# A minibinder against single-stranded DNA binding protein

The binder covers a largely nonpolar surface of single-stranded DNA binding protein, built from helices, strands and loops and dotted with charged side chains. The binder itself has 66 residues in three helices, the third making most of the contacts.

Target sequence: MNDNAVESQEMVLSNVESEIVETGIREYDVSELMGGEALQAVCSIDATDSETKAIVFNAANNPDHKVKDFVNKQINVKDVYAEIIEIANEETGEITKVPRIVLIDADGLAYECVSVGMYSAIRKLVAIYGAPTWEPPLTVTVKQKSVGKGSMYTLQM

Starting binder: NEEEEELAREMMEILREELKGMSPERRKKALESAAKFFEELAKSGGSPDEMFFRFLAFLLMLRRRQ

Co-folded model of the target and the binder:
Amino acid sequence: MNDNAVESQEMVLSNVESEIVETGIREYDVSELMGGEALQAVCSIDATDSETKAIVFNAANNPDHKVKDFVNKQINVKDVYAEIIEIANEETGEITKVPRIVLIDADGLAYECVSVGMYSAIRKLVAIYGAPTWEPPLTVTVKQKSVGKGSMYTLQM
Amino acid sequence: NEEEEELAREMMEILREELKGMSPERRKKALESAAKFFEELAKSGGSPDEMFFRFLAFLLMLRRRQ
């Protein structure tokens, strides 16, 4: 009944509408997550004070490392910063949106990449372990895979 | 759309696990927010990558509202 209501769109919507009227619970304004602005960055670190805000800013703007320099090395990932950036193909002018991922370890060091493979790995980690912050940190090994004429980064546990 | 359907199943599965960790009162509020979130997400027309990042932001919002 509770799990099935979540999996049934019609049943879930009906149940939610009934409980809102009954309880008078304040409605969350999820429109902020959907606004017309460009997709905003997401970071699992809750930046509530000067110190955490600086950590998030530096992870985004001044990462300590690039993921490419850690192939076959371990990172103990605790938090993730993620954003979607636009890249133009210089030959065709096509605009593509690609994920930029910054892994943040237990010591606050940031490891940056632009990689669809890393995005896919992070989705799988979230599916298995839930959203970060991860406690304990997840120990992962950076891997590089050949894809067509290029390469991409991914993770192995 | 097969990719969007797979993403939606993945998101619902993740949400269900998140809800299991909540008290009945918090779960009720989270379900109210989730229904609205998914309605708005369906209207947004974003790519699967954008949808996942919005969903991750939603999960973090739920955790922080404790």

All structures and binding effects here are computed, not measured. Each design adds substitutions to the running best, initially the starting binder.

## K36H/F52W

Binder K36, in helix 2, rests against target V30, while F52, in helix 3, lies on target Y119, R123 and V126. Predicted target engagement improves greatly, and both substitutions are carried forward.

H36 and W52 keep the same partners. The larger indole may cover that target helix more fully, but neither substitution is tested alone.

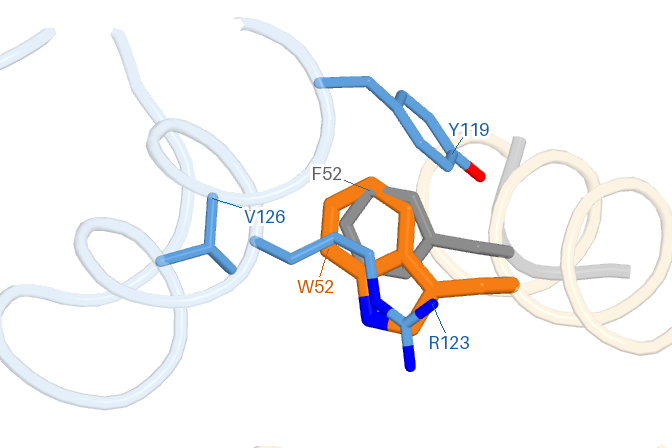
F52W beside target Y119, R123 and V126, with the old side chain gray, the new one orange and target residues blue. These views use one predicted model apiece and draw its polar contacts as dashes; the text goes by what most predictions agree on, which may be fewer bonds.

## F53I

Binder F53, in helix 3, contacts target L39 through V42 and A82 through I84. The binder with F53I is predicted to outbind the running best and replaces it.

I53 touches target A41, V42, A82, I84 and Y119. Nearby, binder L56 reaches target V42 and binder E50 gains a hydrogen bond to target Q40, although binder L59 leaves target A131. A smaller, branched side chain probably lets the helix settle better against the strands.

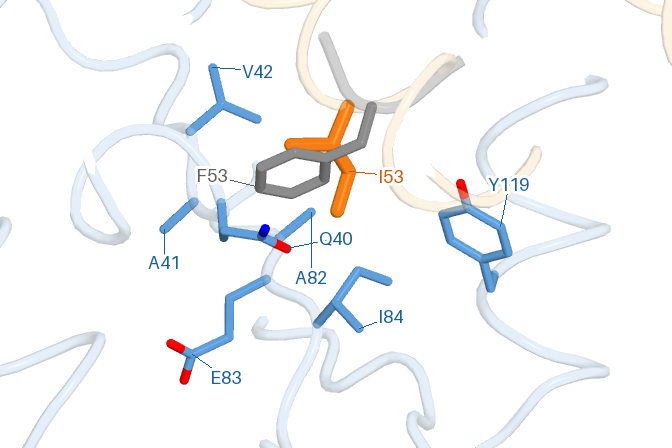
F53I among target Q40, A41, V42, A82, E83, I84 and Y119.

## E10L/E40Q

Binder E10, in helix 1, forms a salt bridge with target R123; E40, in helix 2, grazes target V30 and M34. This variant brings a large loss of predicted affinity and is dropped.

The binder repositions, with Q40 against target V30 and M34 and L10 only brushing target R123 and A127. The missing charge pair is a plausible cause, though E40Q may contribute.

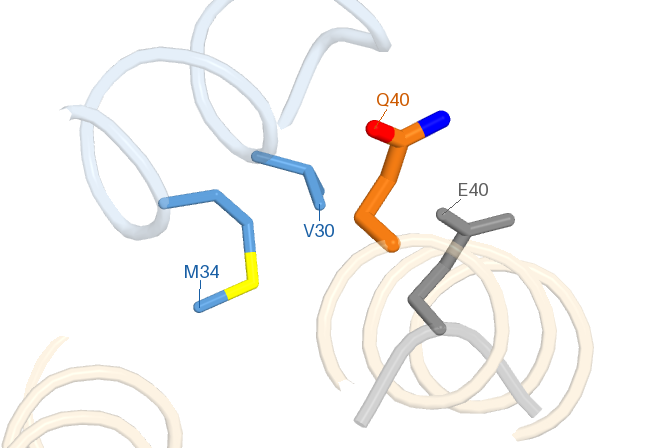
E40Q beside target V30 and M34.

## E10D

This substitution shortens the binder's acidic partner for target R123 by one carbon. E10D reduces predicted binding, so glutamate stays.

D10 hardly reaches the arginine, and the salt bridge disappears. Negative charge alone seems insufficient without the length to deliver it.

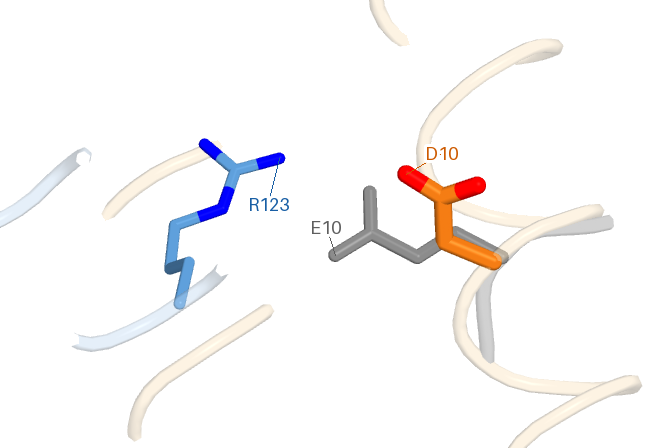
E10D near target R123, with the old binder overlaid on the new pose.

## R63P

Binder R63, late in helix 3, lies against target A131 and hydrogen-bonds to the backbone of target A131 and P132. R63P is a major setback for predicted binding and is discarded.

P63 has no lasting contact, the binder moves, and neighboring R64 loses its hydrogen bonds to the backbone of target C43, S44 and I45. Proline cannot donate hydrogen bonds and probably distorts the helix, disturbing both anchors.

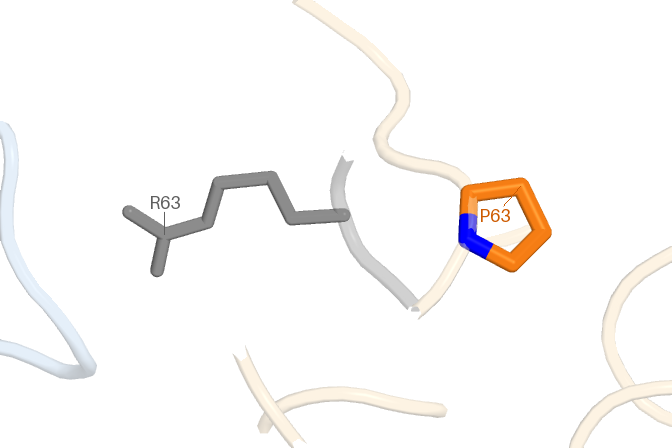
Close-up of R63P, with the old binder overlaid on the new pose.

## K29H/F58K

Binder K29, in helix 2, has no stable partner, whereas F58, in helix 3, touches target L33. Against the running best, predicted binding is weaker, and neither substitution is kept.

Neither new residue holds a target contact, and the binder sits differently. Trading an aromatic ring for a charge beside leucine may be the cost, but the pairing leaves that uncertain.

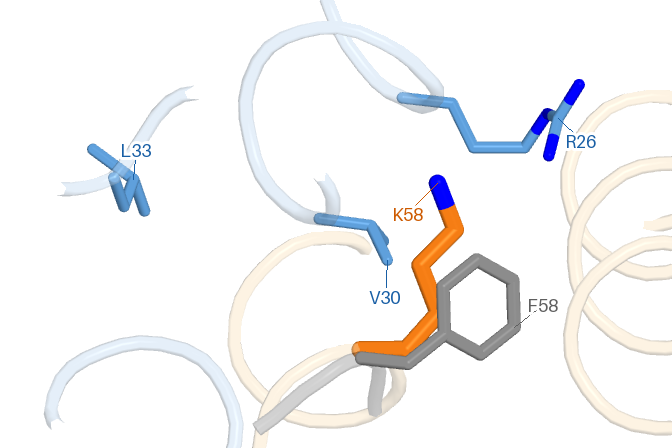
F58K near target R26, V30 and L33.

## E10N/Q66M

Binder E10 pairs with target R123, and the terminal Q66 has no regular partner. Predicted engagement falls below the running best, which stays.

Neither N10 nor M66 engages the target consistently. Asparagine is short and neutral, so the lost salt bridge is again a likely explanation.

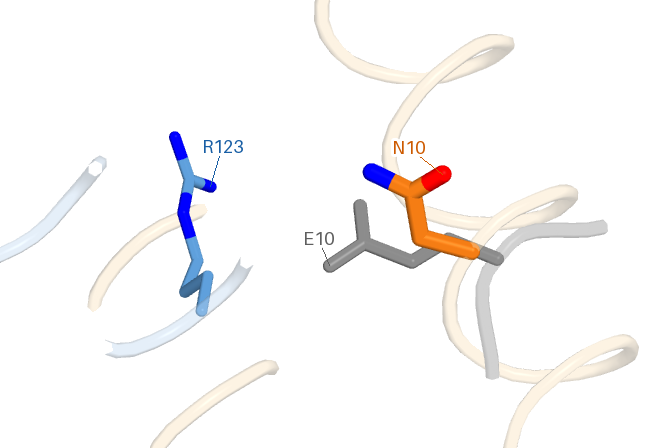
E10N near target R123.

## K29R

This substitution keeps the positive charge at a binder position with no persistent target contact. The binder with K29R roughly matches the running best in predicted binding and is not adopted.

In a shifted arrangement, R29 skims target I25 and Y28, and binder E32 meets target I20. These peripheral contacts apparently add little.

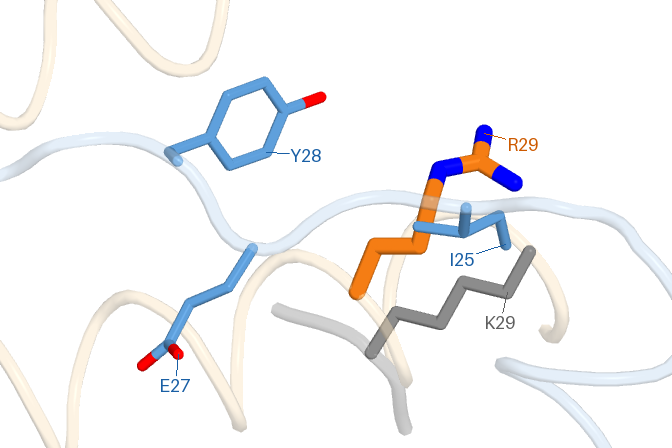
K29R near target I25, E27 and Y28.

## H36S

Binder H36 leans on target V30. The serine variant comes out at about parity in predicted affinity, and histidine is retained.

S36 touches target R26 and V30 as the binder moves. Helix 2 gains contacts with target E19 and I20, but binder E32 approaches the like-charged target E27. The imidazole appears dispensable.

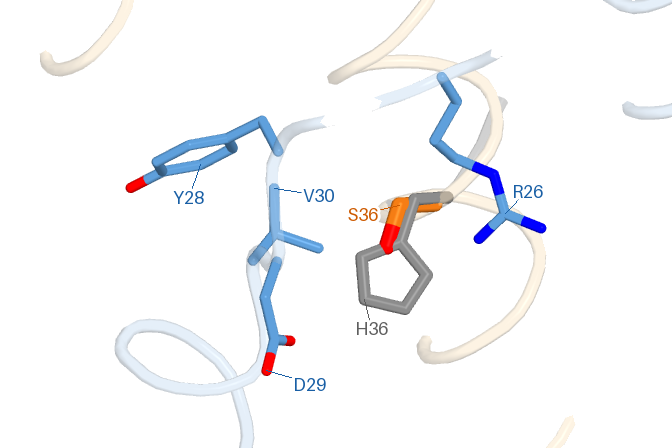
H36S near target R26, Y28, D29 and V30, with the old binder overlaid on the new pose.

## E10Y/D49E

Binder E10 and D49 both form salt bridges with target R123. D49, in helix 3, also contacts target Y119 and shares a backbone hydrogen bond with it. Together the substitutions lower predicted binding and are set aside.

Y10 lies against target R123 and A127, and E49 against target P99 and Y119. Both salt bridges are gone, and nonpolar contact apparently does not compensate.

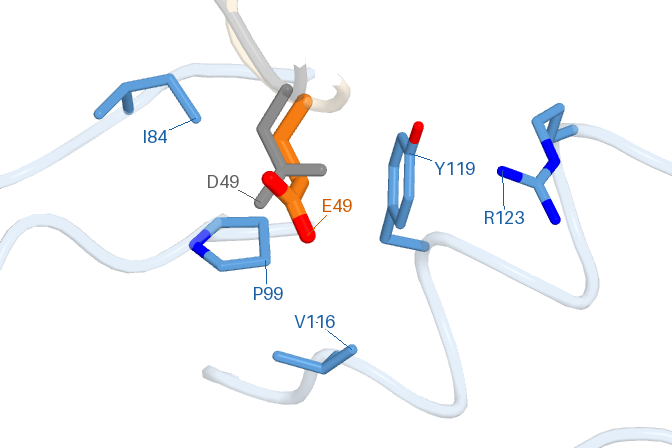
D49E amid target I84, P99, V116, Y119 and R123.

## E50T

Binder E50, in helix 3, hydrogen-bonds to target Q40, touches target I84 and forms a salt bridge with target K97. E50T is predicted to be roughly neutral and is not carried forward.

T50 only grazes target Q40 and I84, while binder I53 picks up Q40. The lost polar interactions seem to count for little, perhaps because water competes for them.

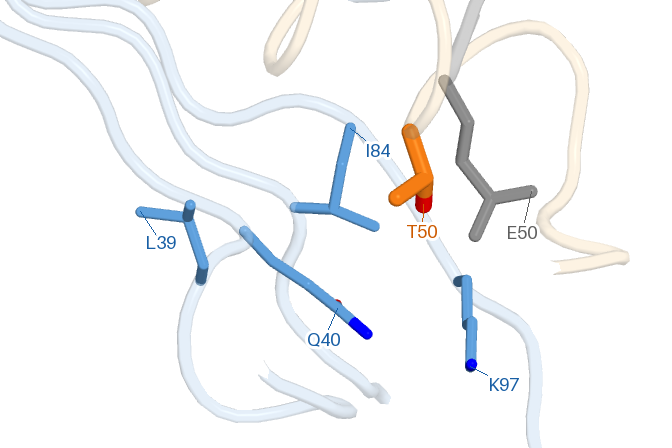
E50T near target L39, Q40, I84 and K97.

## F58M/L62N

In helix 3, binder F58 meets target L33, while L62 has no consistent partner. Compared with the running best, predicted binding is weaker, so both original residues stay.

The binder is displaced, and neither M58 nor N62 keeps a target contact. As with lysine, removing the ring loses target L33, though asparagine's poor helix propensity could also matter.

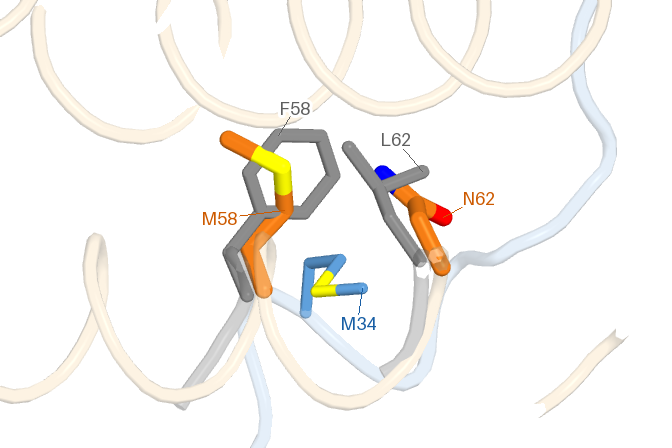
F58M/L62N near target M34, with the old binder overlaid on the new pose.

## S33Q/E50M

Binder S33, in helix 2, has no stable contact, while E50 engages target Q40, I84 and K97. Predicted engagement is comparable to the running best, which is unchanged.

The placement alters, with Q33 brushing target V30 and M50 resting on target Q40 and I84. Again the salt bridge to target K97 looks optional.

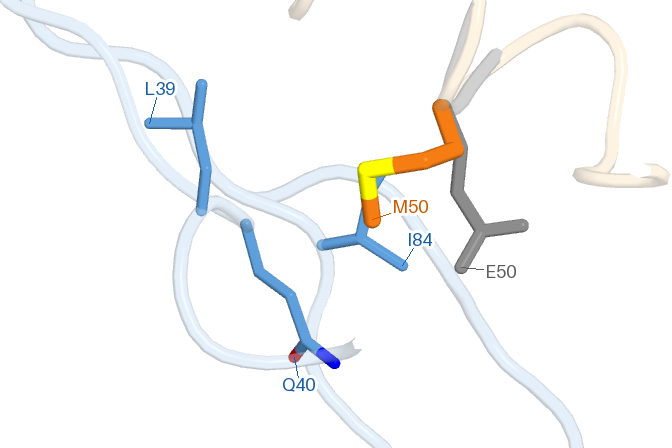
E50M near target L39, Q40 and I84, with the old binder overlaid on the new pose.

## Q66M

Binder Q66 ends the chain without a lasting target contact. The binder with Q66M about equals the running best in predicted binding and is not kept.

M66 finds no steady partner either. This points to E10N as the source of the earlier E10N/Q66M loss.

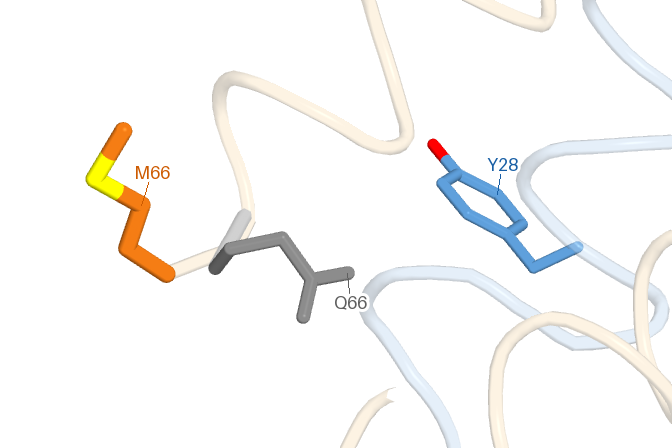
Q66M near target Y28.

## D49E

Binder D49 contacts target Y119, with a backbone hydrogen bond, and pairs with target R123. The variant gains predicted affinity and becomes the running best.

E49 still lies against target Y119 but gives up both polar interactions. Binder E10 now fits against target R123 and A127, and binder W52 reaches target I122. The gain may come from these neighbors seating more closely. It also implicates E10Y in the E10Y/D49E loss.

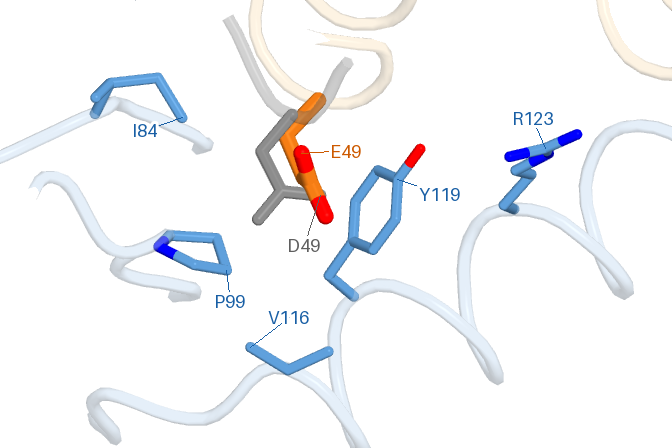
D49E amid target I84, P99, V116, Y119 and R123.

## N1S/S33K

Neither binder N1, at the chain's start, nor S33 has a regular target partner. The pair leaves predicted binding about as it was and is not adopted.

S1 stays free, and K33 meets target Y28. Binder L41 loses target M34 and binder E50 loses target I84, which may offset the new contact.

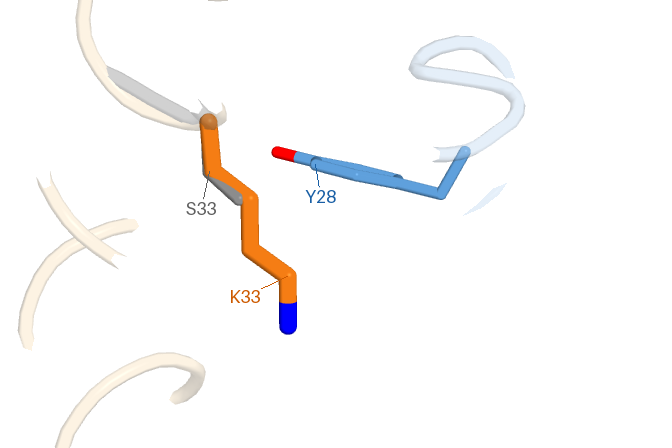
S33K beside target Y28, with the old binder overlaid on the new pose.

## The overall best design

The best design carries K36H/D49E/F52W/F53I. It is predicted to bind far better than the starting binder, with a confidently modelled interface.

Final binder: NEEEEELAREMMEILREELKGMSPERRKKALESAAHFFEELAKSGGSPEEMWIRFLAFLLMLRRRQ

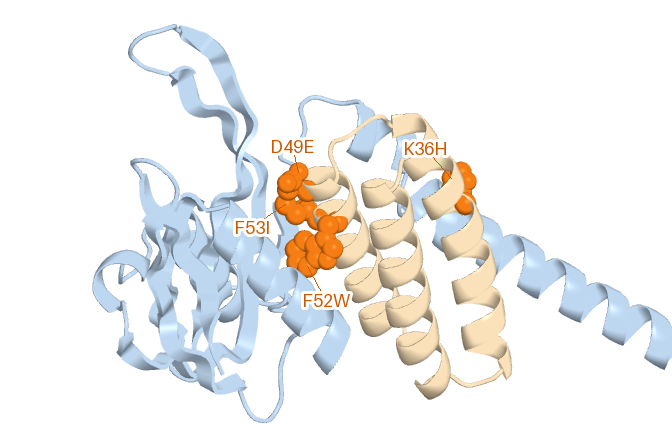
The final complex, with the target pale blue, the binder pale orange and side chains that differ from the start as orange spheres.

## What this target wants

The predictions favor a nonpolar center on binder helix 3. Isoleucine suits position 53, against target A41, V42, A82 and I84, better than phenylalanine. Tryptophan fits position 52, along target Y119, I122, R123 and V126, although its benefit appears only together with K36H. Beside it, glutamate is preferred to aspartate at 49.

They also favor polar anchors around that center: glutamate at binder position 10 for target R123, and arginines at 63 and 64 for the target backbone at A131–P132 and C43–I45, with R64 also pairing with target D46.

Binder positions 1, 29, 33, 36, 50 and 66 appear tolerant of at least some substitutions. The predictions argue against shortening or neutralizing E10, placing proline at 63 and, less certainly because it only changes in pairs, replacing F58.